# Interface chemistry of a minibinder against the PtsGHI operon antiterminator

The site on the PtsGHI operon antiterminator from Bacillota posed a mixed chemical problem. Its helices and loops presented aliphatic and aromatic side chains, which favor burial, alongside arginines and histidines, which are costly to shield from water without a polar partner. All structures and binding effects described here were computed, and experiments might show otherwise.

Target sequence: MIEKITELFEIRSYNYYLSGQPLEKVAEESTLAVYSVIRPFNNNVVLAKDEKTKEEAVLVGKGIGFNVRPGDKVEETKIEKVFYFFDRDQFRQYETVVSRIDKRVIGVAEEIIAMACAEFKTPLNEHIHVALADHINFTLERLAGGLEINNPFLEEIKVLYPEDYELACKAARLIEERFDVKIPDGEKGFIAMHLHSARANREVSKTVKYASMINKMVEIIEGELGKKIERDGINYARLLVHLRFTLERIDKNIPIKNPLLSNIKKEFRGSYAIAKKLGDFIYERMGKRVPEDEIGYLALHIHRISFSIAGEQL

Starting binder sequence: SEKERINREMKQILQQILKDMREGKISTEKEIYNAFEYVVDASMNGEYNQEVRNLMFEAIKLVFKLLQ

This is the structural model for those sequences.
Amino acid sequence: MIEKITELFEIRSYNYYLSGQPLEKVAEESTLAVYSVIRPFNNNVVLAKDEKTKEEAVLVGKGIGFNVRPGDKVEETKIEKVFYFFDRDQFRQYETVVSRIDKRVIGVAEEIIAMACAEFKTPLNEHIHVALADHINFTLERLAGGLEINNPFLEEIKVLYPEDYELACKAARLIEERFDVKIPDGEKGFIAMHLHSARANREVSKTVKYASMINKMVEIIEGELGKKIERDGINYARLLVHLRFTLERIDKNIPIKNPLLSNIKKEFRGSYAIAKKLGDFIYERMGKRVPEDEIGYLALHIHRISFSIAGEQL
Amino acid sequence: SEKERINREMKQILQQILKDMREGKISTEKEIYNAFEYVVDASMNGEYNQEVRNLMFEAIKLVFKLLQ
């Protein structure tokens, strides 16, 4: 199911890209694109129609939505970012969100997405337009109801996705300013997960799964070494990065070679045994066998960290 | 050849890292970890001859000896 959906999405994106040239280049080569307003969301965001292609687009720019009405021509000099919907199912979901959620929430979500695209210098997966707006609306409803927001993986998210977390802090400040609320740190973590998932072309559920698995893998290492790893130290951060890269390579079926494998198996038997337990855990949770070349590199990282935490009790 | 140049350059780097660790010029935990990360990353991302691979493993063993 997931593989079939991913393949279909890639085929649509590929065909549209080839037929239309990159959107930035097409806009430069044609006489200026003409957009008509479908609906303003706030002063900085409108839903519009491209009059040449008849495709819907979200336009972001300072003042682009000020004093405009449906049918008006968009002032081209105000356009800072254009988001097309290439997946018709995603646009239908977007229309549903637009009909259900306060337009101010949708506008702020689009401003955050535009900011993210500018900072990462890369397009984000289309699902973000629906997912982020829906998430922010849910957060605001919970805060209004006095409900607590708890993110059990906040510290892992800060380490694993630092660029996304930094942007989530900026997003949180924008939400606080526009809605006169206070955004708890746990929510910044959830925003970071949404941003990272869109940047990595991945479902949010998989991002959460990786954070959960990495947390558990650290617990396995600590249990086997009989020592705690300090969560705010450089050793924890480096370990998490290597664990994440291992999971990503395994998930994407990207092989590596380990020319040191035989030496590692011979010289670092204890650490290799711990790494094999991590491999068994990964197999249990992902259904993918971890090659010995990967186990060898994990063993090196485990062996290294065993010295830096010596003397700490569990 | 390109392969010969790449192996020669890596050999020189590894020999310098080993020398600096033995002489105490790489001595803090942070410095030793940076040397470790460099060697492991190089082994994963490059194809080197047996002599260079032996130096890589020698460097890794020295890292662990210094961390003890």

The 68-residue binder engaged the site mainly through helices 2 and 3. Each mutant was made from, and compared with, the best design so far, termed the incumbent.

1. Binder Met44, in helix 2, was mutated to Trp. The methionine had rested against target Ile256 and Tyr297, with a backbone hydrogen bond to the latter. The predicted binding outlook was negative, and the starting design remained the incumbent. The mutant could not be placed reliably on the target, but the rigid indole may have fitted poorly where a flexible chain had lain.

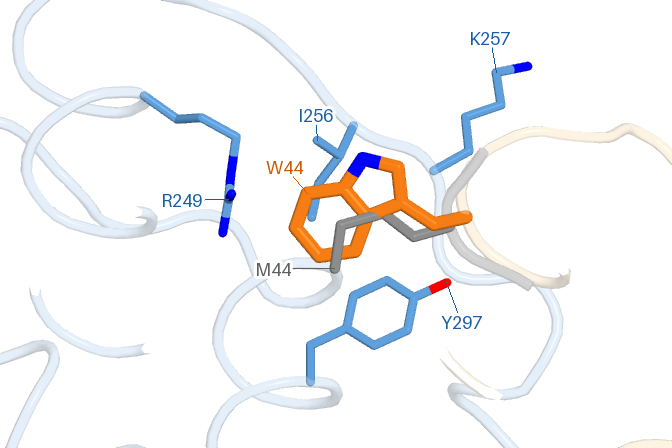
Binder Met44 to Trp is shown with the old side chain in gray, the new one in orange, and target Arg249, Ile256, Lys257 and Tyr297 in blue. Here and below, any dashes link polar atoms that lie close in one sampled model; only those that persist from model to model count as bonds in the text.

2. The same Met44, the partner of target Ile256 and Tyr297, was mutated to Pro. The prediction marked this as strongly affinity-reducing, and Met44 was retained. No dependable pose emerged. Proline lacks both methionine's reach and a backbone amide hydrogen, so it may have sacrificed packing while distorting the helix.

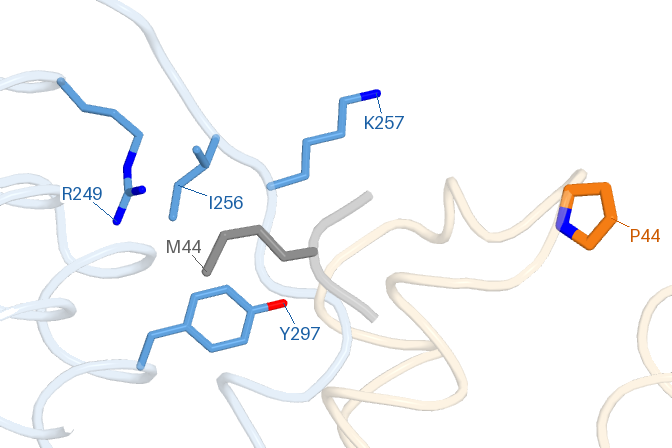
Binder Met44 to Pro is overlaid on the earlier pose beside target Arg249, Ile256, Lys257 and Tyr297.

3. Binder Phe57, in helix 3, was mutated to Thr. Its ring had lain among target Leu260, Asn263, Ile264, Glu267 and Phe268. Set against the incumbent, the mutant was inferior in predicted binding and was dropped. Its placement was uncertain, though a short, polar side chain probably could not cover the same surface.

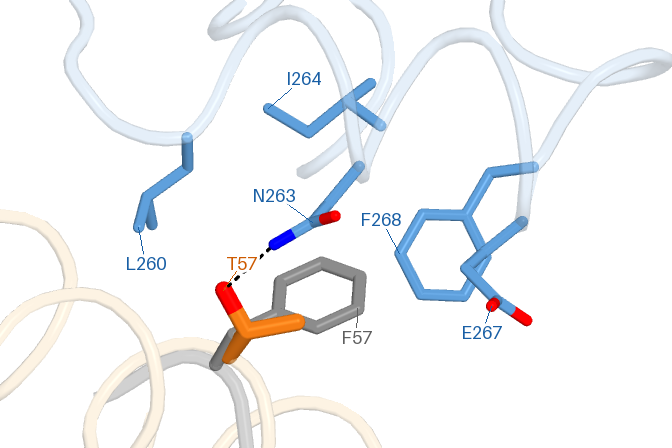
Binder Phe57 to Thr is shown with target Leu260, Asn263, Ile264, Glu267 and Phe268.

4. Binder Ser43, in helix 2, was mutated to Trp. The serine had touched target Pro259 and Leu260 and hydrogen-bonded to Tyr297. All told, the mutant was predicted to bind far more weakly, and Ser43 stayed. No trustworthy contacts were obtained; crowding and loss of the hydroxyl were both plausible causes.

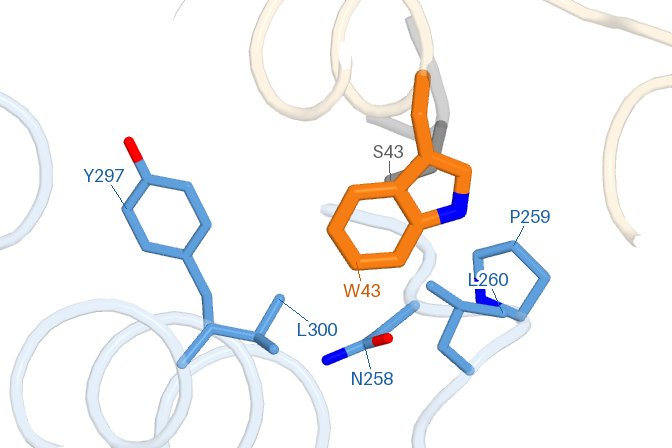
Binder Ser43 to Trp is shown with target Pro259, Leu260, Tyr297 and Leu300.

5. Binder Tyr33, in helix 2, was mutated to Asp. The tyrosine had contacted target Asn235, Arg238 and Arg304 and hydrogen-bonded to Ser308. Under this mutation, computed affinity moved sharply upward, and the mutant became the incumbent. Asp33 formed salt bridges with both arginines, while binder Glu29 and Leu67 also gained contact with target Arg304. The benefit may have come from removing a bulky ring from between the arginines, with the complementary charge a possible further help.

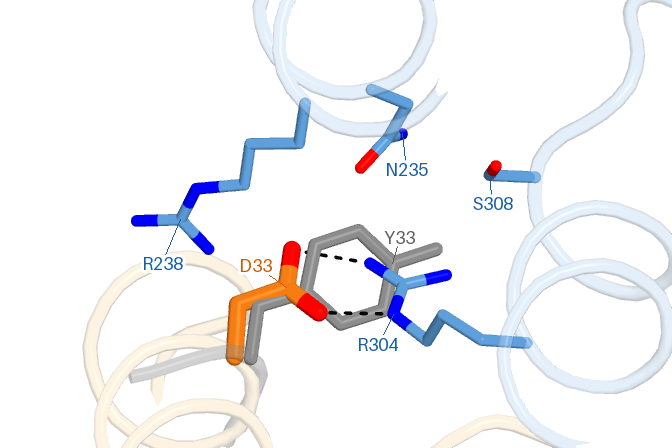
Binder Tyr33 to Asp is shown with target Asn235, Arg238, Arg304 and Ser308.

6. Binder mutations Asp20 to Ile, in helix 1, and Asn34 to Asp, in helix 2, were combined. Asp20 had made no lasting target contact, whereas Asn34 had hydrogen-bonded to target Arg238. The modelled binding outlook was positive, and both mutations were carried forward. Ile20 only grazed target Ile5, while Asp34 met target Phe9 and formed a salt bridge with Arg238. Binder Met44 also reached target Arg249, and binder Asn45 engaged target Ile256 and the Lys257 backbone. Any of these changes could have contributed, and neither mutation could be credited alone.

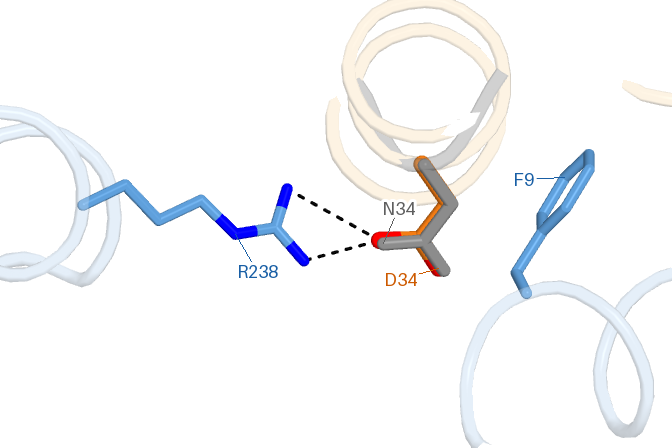
Binder Asn34 to Asp is shown with target Phe9 and Arg238, with the old binder overlaid on the new pose.

7. Binder Arg53, which lay in helix 3 against target Pro259, was mutated to Tyr. The prediction classed this as affinity-enhancing, and the mutant became the incumbent. Tyr53 kept the proline contact, although binder Asn45 lost its hold on target Ile256 and Lys257. An aromatic face probably suited the nonpolar proline ring better than a flexible, charged chain had.

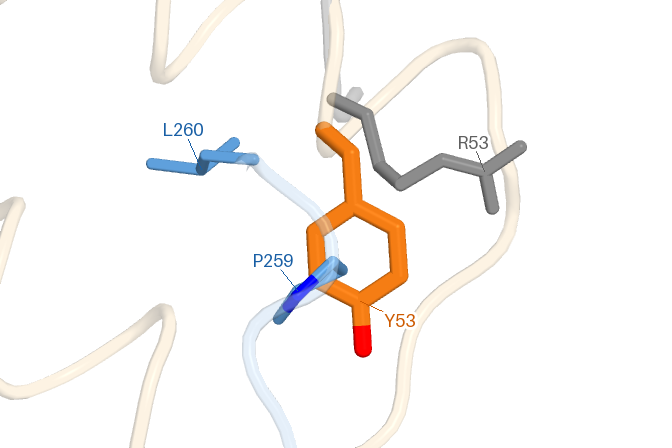
Binder Arg53 to Tyr is shown with target Pro259 and Leu260.

8. Binder mutations Glu29 to Phe, in helix 2, and Gln68 to Met, at the C terminus, were combined. Glu29 had hydrogen-bonded to target Asn235 and paired with Arg304; Gln68 had touched target Phe307. Compared with the incumbent, predicted binding was inferior, and neither mutation was kept. Phe29 lay against target Asn235 and Glu312, Met68 still met Phe307, and binder Lys30 approached the like-charged target Arg238. Poorer charge matching was a likely cause, although the mutations were not separated.

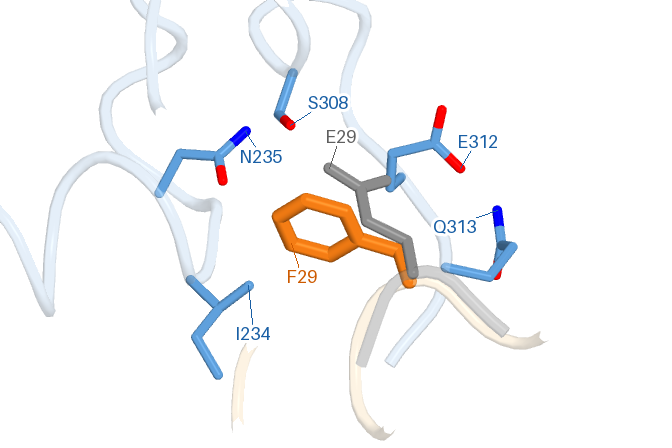
Binder Glu29 to Phe is shown in overlay with target Ile234, Asn235, Ser308 and Glu312.

9. Binder mutations Asp34 to Thr and, in helix 3, Leu67 to Phe were combined. Asp34 had paired with target Arg238, and Leu67 had contacted target Arg304 and Phe307. On balance, the mutant was expected to bind about as well as the incumbent, which was retained. Thr34 touched target Phe9 without the salt bridge, and Phe67 kept the leucine's partners. The bridge thus appeared dispensable, unless opposing effects had cancelled.

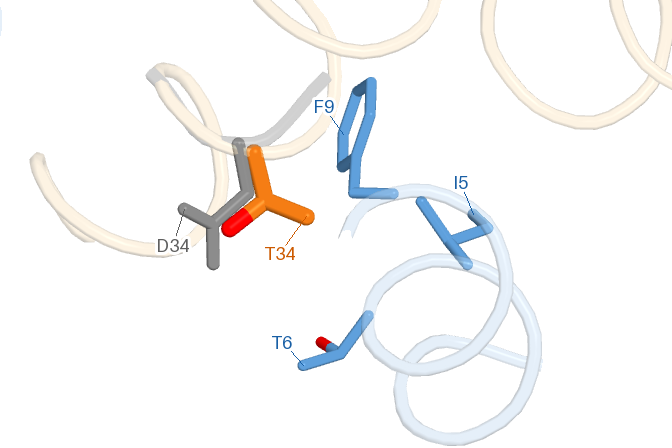
Binder Asp34 to Thr is shown in overlay with target Ile5, Thr6 and Phe9.

10. Binder Asp33, which had bridged target Arg238 and Arg304, was mutated to Leu. Under this mutation, computed affinity scarcely moved, and Asp33 stayed. Leu33 contacted target Asn235 and Arg304 and made a backbone hydrogen bond to Arg238, while binder Glu37 replaced Glu29 as a charged partner of Arg304. This suggested that position 33 needed no charge when a nearby acid could compensate, and that the earlier gain owed much to removing tyrosine.

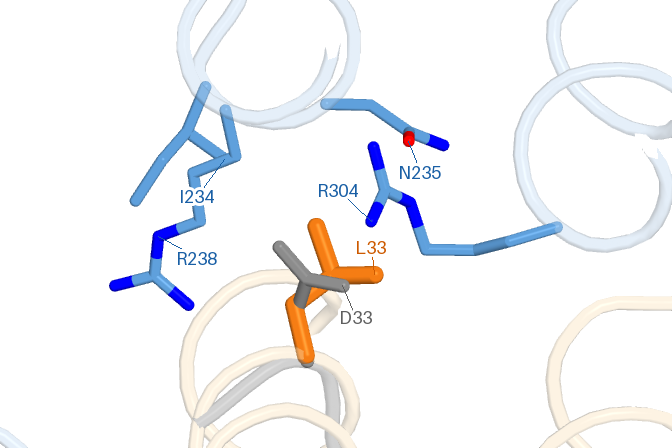
Binder Asp33 to Leu is shown in overlay with target Ile234, Asn235, Arg238 and Arg304.

11. Binder Met44, still lying against target Ile256 and Tyr297, was mutated to Glu. The computed outlook for binding was negative, and the mutation was discarded. Glu44 touched Tyr297 but lost the backbone hydrogen bond and the Ile256 contact, and binder Phe64 parted from target Leu300. A carboxylate was probably ill suited to this largely nonpolar patch.

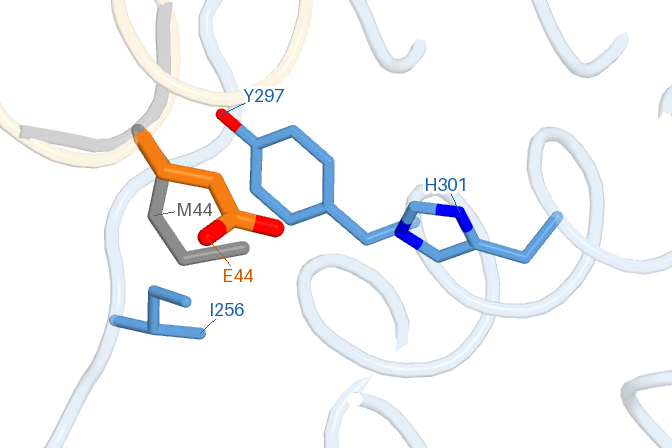
Binder Met44 to Glu is shown in overlay with target Ile256, Tyr297 and His301.

12. Binder mutations Phe64 to Gln and Leu67 to Tyr were combined in helix 3. Phe64 had nestled among target Phe268, Leu300, His303, Arg304 and Phe307, and Leu67 had also touched Arg304 and Phe307. The pair was predicted to be strongly affinity-reducing and was not adopted. Gln64 retained only Phe307, Tyr67 met target Phe307 and Ser308, and binder Glu29 lost its salt bridge. Loss of the buried ring was a likely cause, though this mutant alone could not apportion the effect.

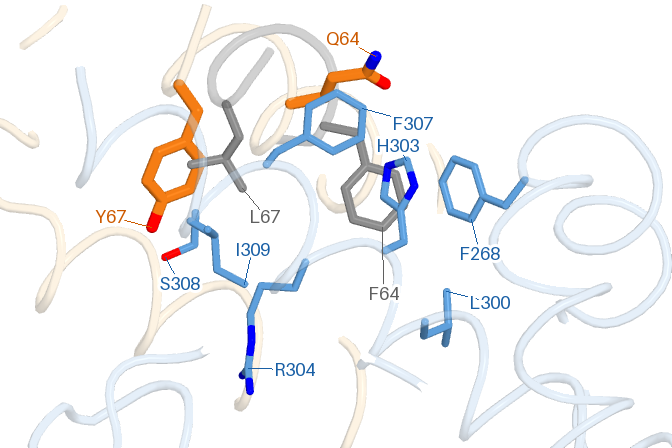
Binder Phe64 to Gln and Leu67 to Tyr are shown with target Phe268, Leu300, His303, Arg304, Phe307 and Ser308.

13. Binder mutations Thr28 to Met, in a loop, and Asp33 to Trp were combined. Thr28 had lacked a steady partner, while Asp33 had paired with target Arg238 and Arg304. Set against the incumbent, the mutant was far inferior in modelled binding and was dropped. Met28 likewise found no steady partner. Trp33 lay against target Arg304 and Phe307, and binder Glu29 lost its polar contacts, although Glu37 paired with Arg304. A large aromatic at position 33 again seemed unfavorable, but a contribution from Met28 was not excluded.

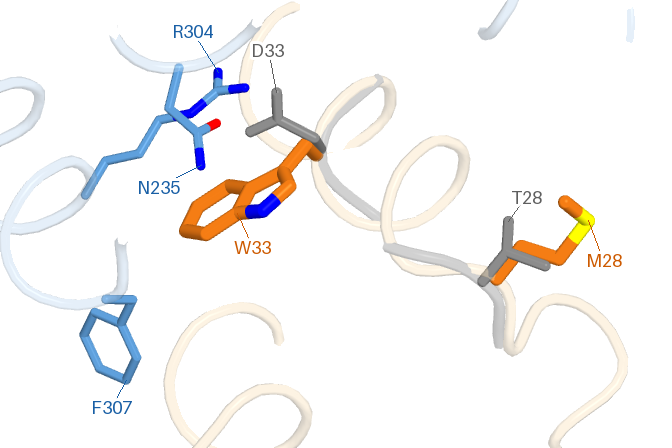
Binder Asp33 to Trp and Thr28 to Met are shown in overlay with target Asn235, Arg304 and Phe307.

14. Binder Phe64 to Gln was examined alone, replacing the ring enclosed by target Phe268, Leu300, His303, Arg304 and Phe307. All told, the mutant was predicted to bind far more weakly, and Phe64 was retained. Gln64 hydrogen-bonded to His303 and touched Phe307, the binder shifted, and its Lys61 paired with target Glu267. The penalty therefore required no change at position 67, and new polar contacts apparently could not replace aromatic burial.

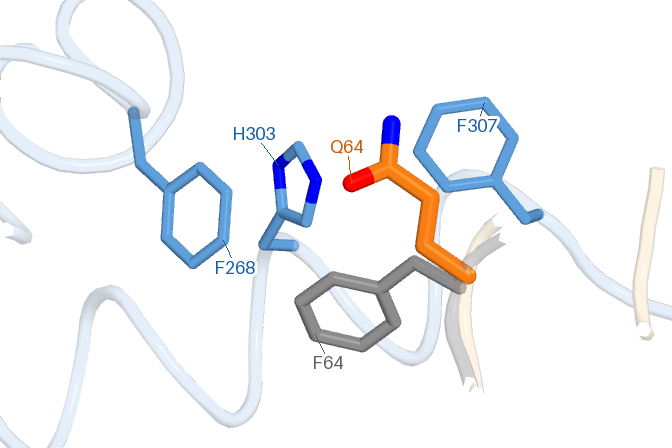
Binder Phe64 to Gln is shown in overlay with target Phe268, His303 and Phe307.

15. Binder mutations Phe57 to Asn and Leu67 to Phe were combined. Phe57 had covered target Leu260, Asn263, Ile264, Glu267 and Phe268, and Leu67 had met target Arg304 and Phe307. Under these mutations, predicted affinity moved sharply downward, and the incumbent stood. The pose shifted, with Asn57 reaching only Asn263, to which it hydrogen-bonded, while Phe67 kept the leucine's partners. Because Phe67 had been tolerated in mutant 9, loss of the Phe57 ring was the likelier cause.

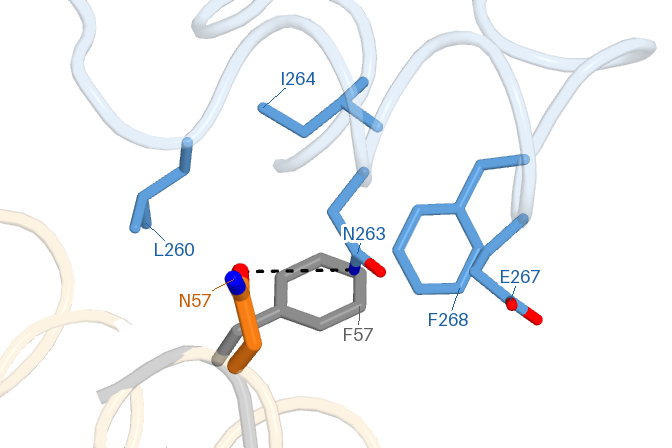
Binder Phe57 to Asn is shown with target Leu260, Asn263, Ile264, Glu267 and Phe268.

The best design overall was mutant 7, which carried Asp20 to Ile, Tyr33 to Asp, Asn34 to Asp and Arg53 to Tyr. Its interface was modelled with confidence, and its predicted binding was far better than that of the starting design.

Final binder sequence: SEKERINREMKQILQQILKIMREGKISTEKEIDDAFEYVVDASMNGEYNQEVYNLMFEAIKLVFKLLQ

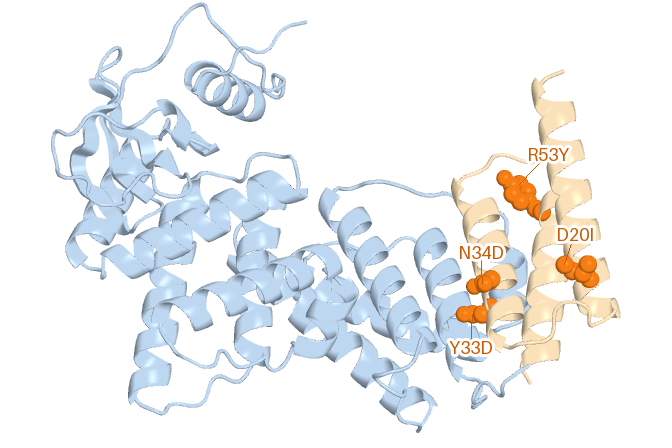
The final complex is shown with the target in pale blue, the binder in pale orange, and side chains that differ from the start as orange spheres.

The predictions favored a binder anchored by large nonpolar side chains on helix 3: Phe57 against target Leu260, Ile264 and Phe268, and Phe64 against target Phe268, Leu300 and Phe307. Smaller polar replacements were disfavored at both positions, even when they formed hydrogen bonds. Tyrosine was preferred to arginine at binder position 53, beside target Pro259, while position 67 appeared to accept Leu or Phe.

On helix 2, the predictions favored small Ser43 and flexible, nonpolar Met44 beside target Tyr297, and argued against Trp at either position and against Pro or Glu at 44. Opposite target Arg238 and Arg304, they favored an acidic binder face comprising Glu29, Asp33, Asp34 and Glu37, although the charge at 33 or 34 seemed individually expendable. On this face, Asp or Leu suited position 33, and the designs to avoid were those with a bulky aromatic there or, less certainly, in place of Glu29.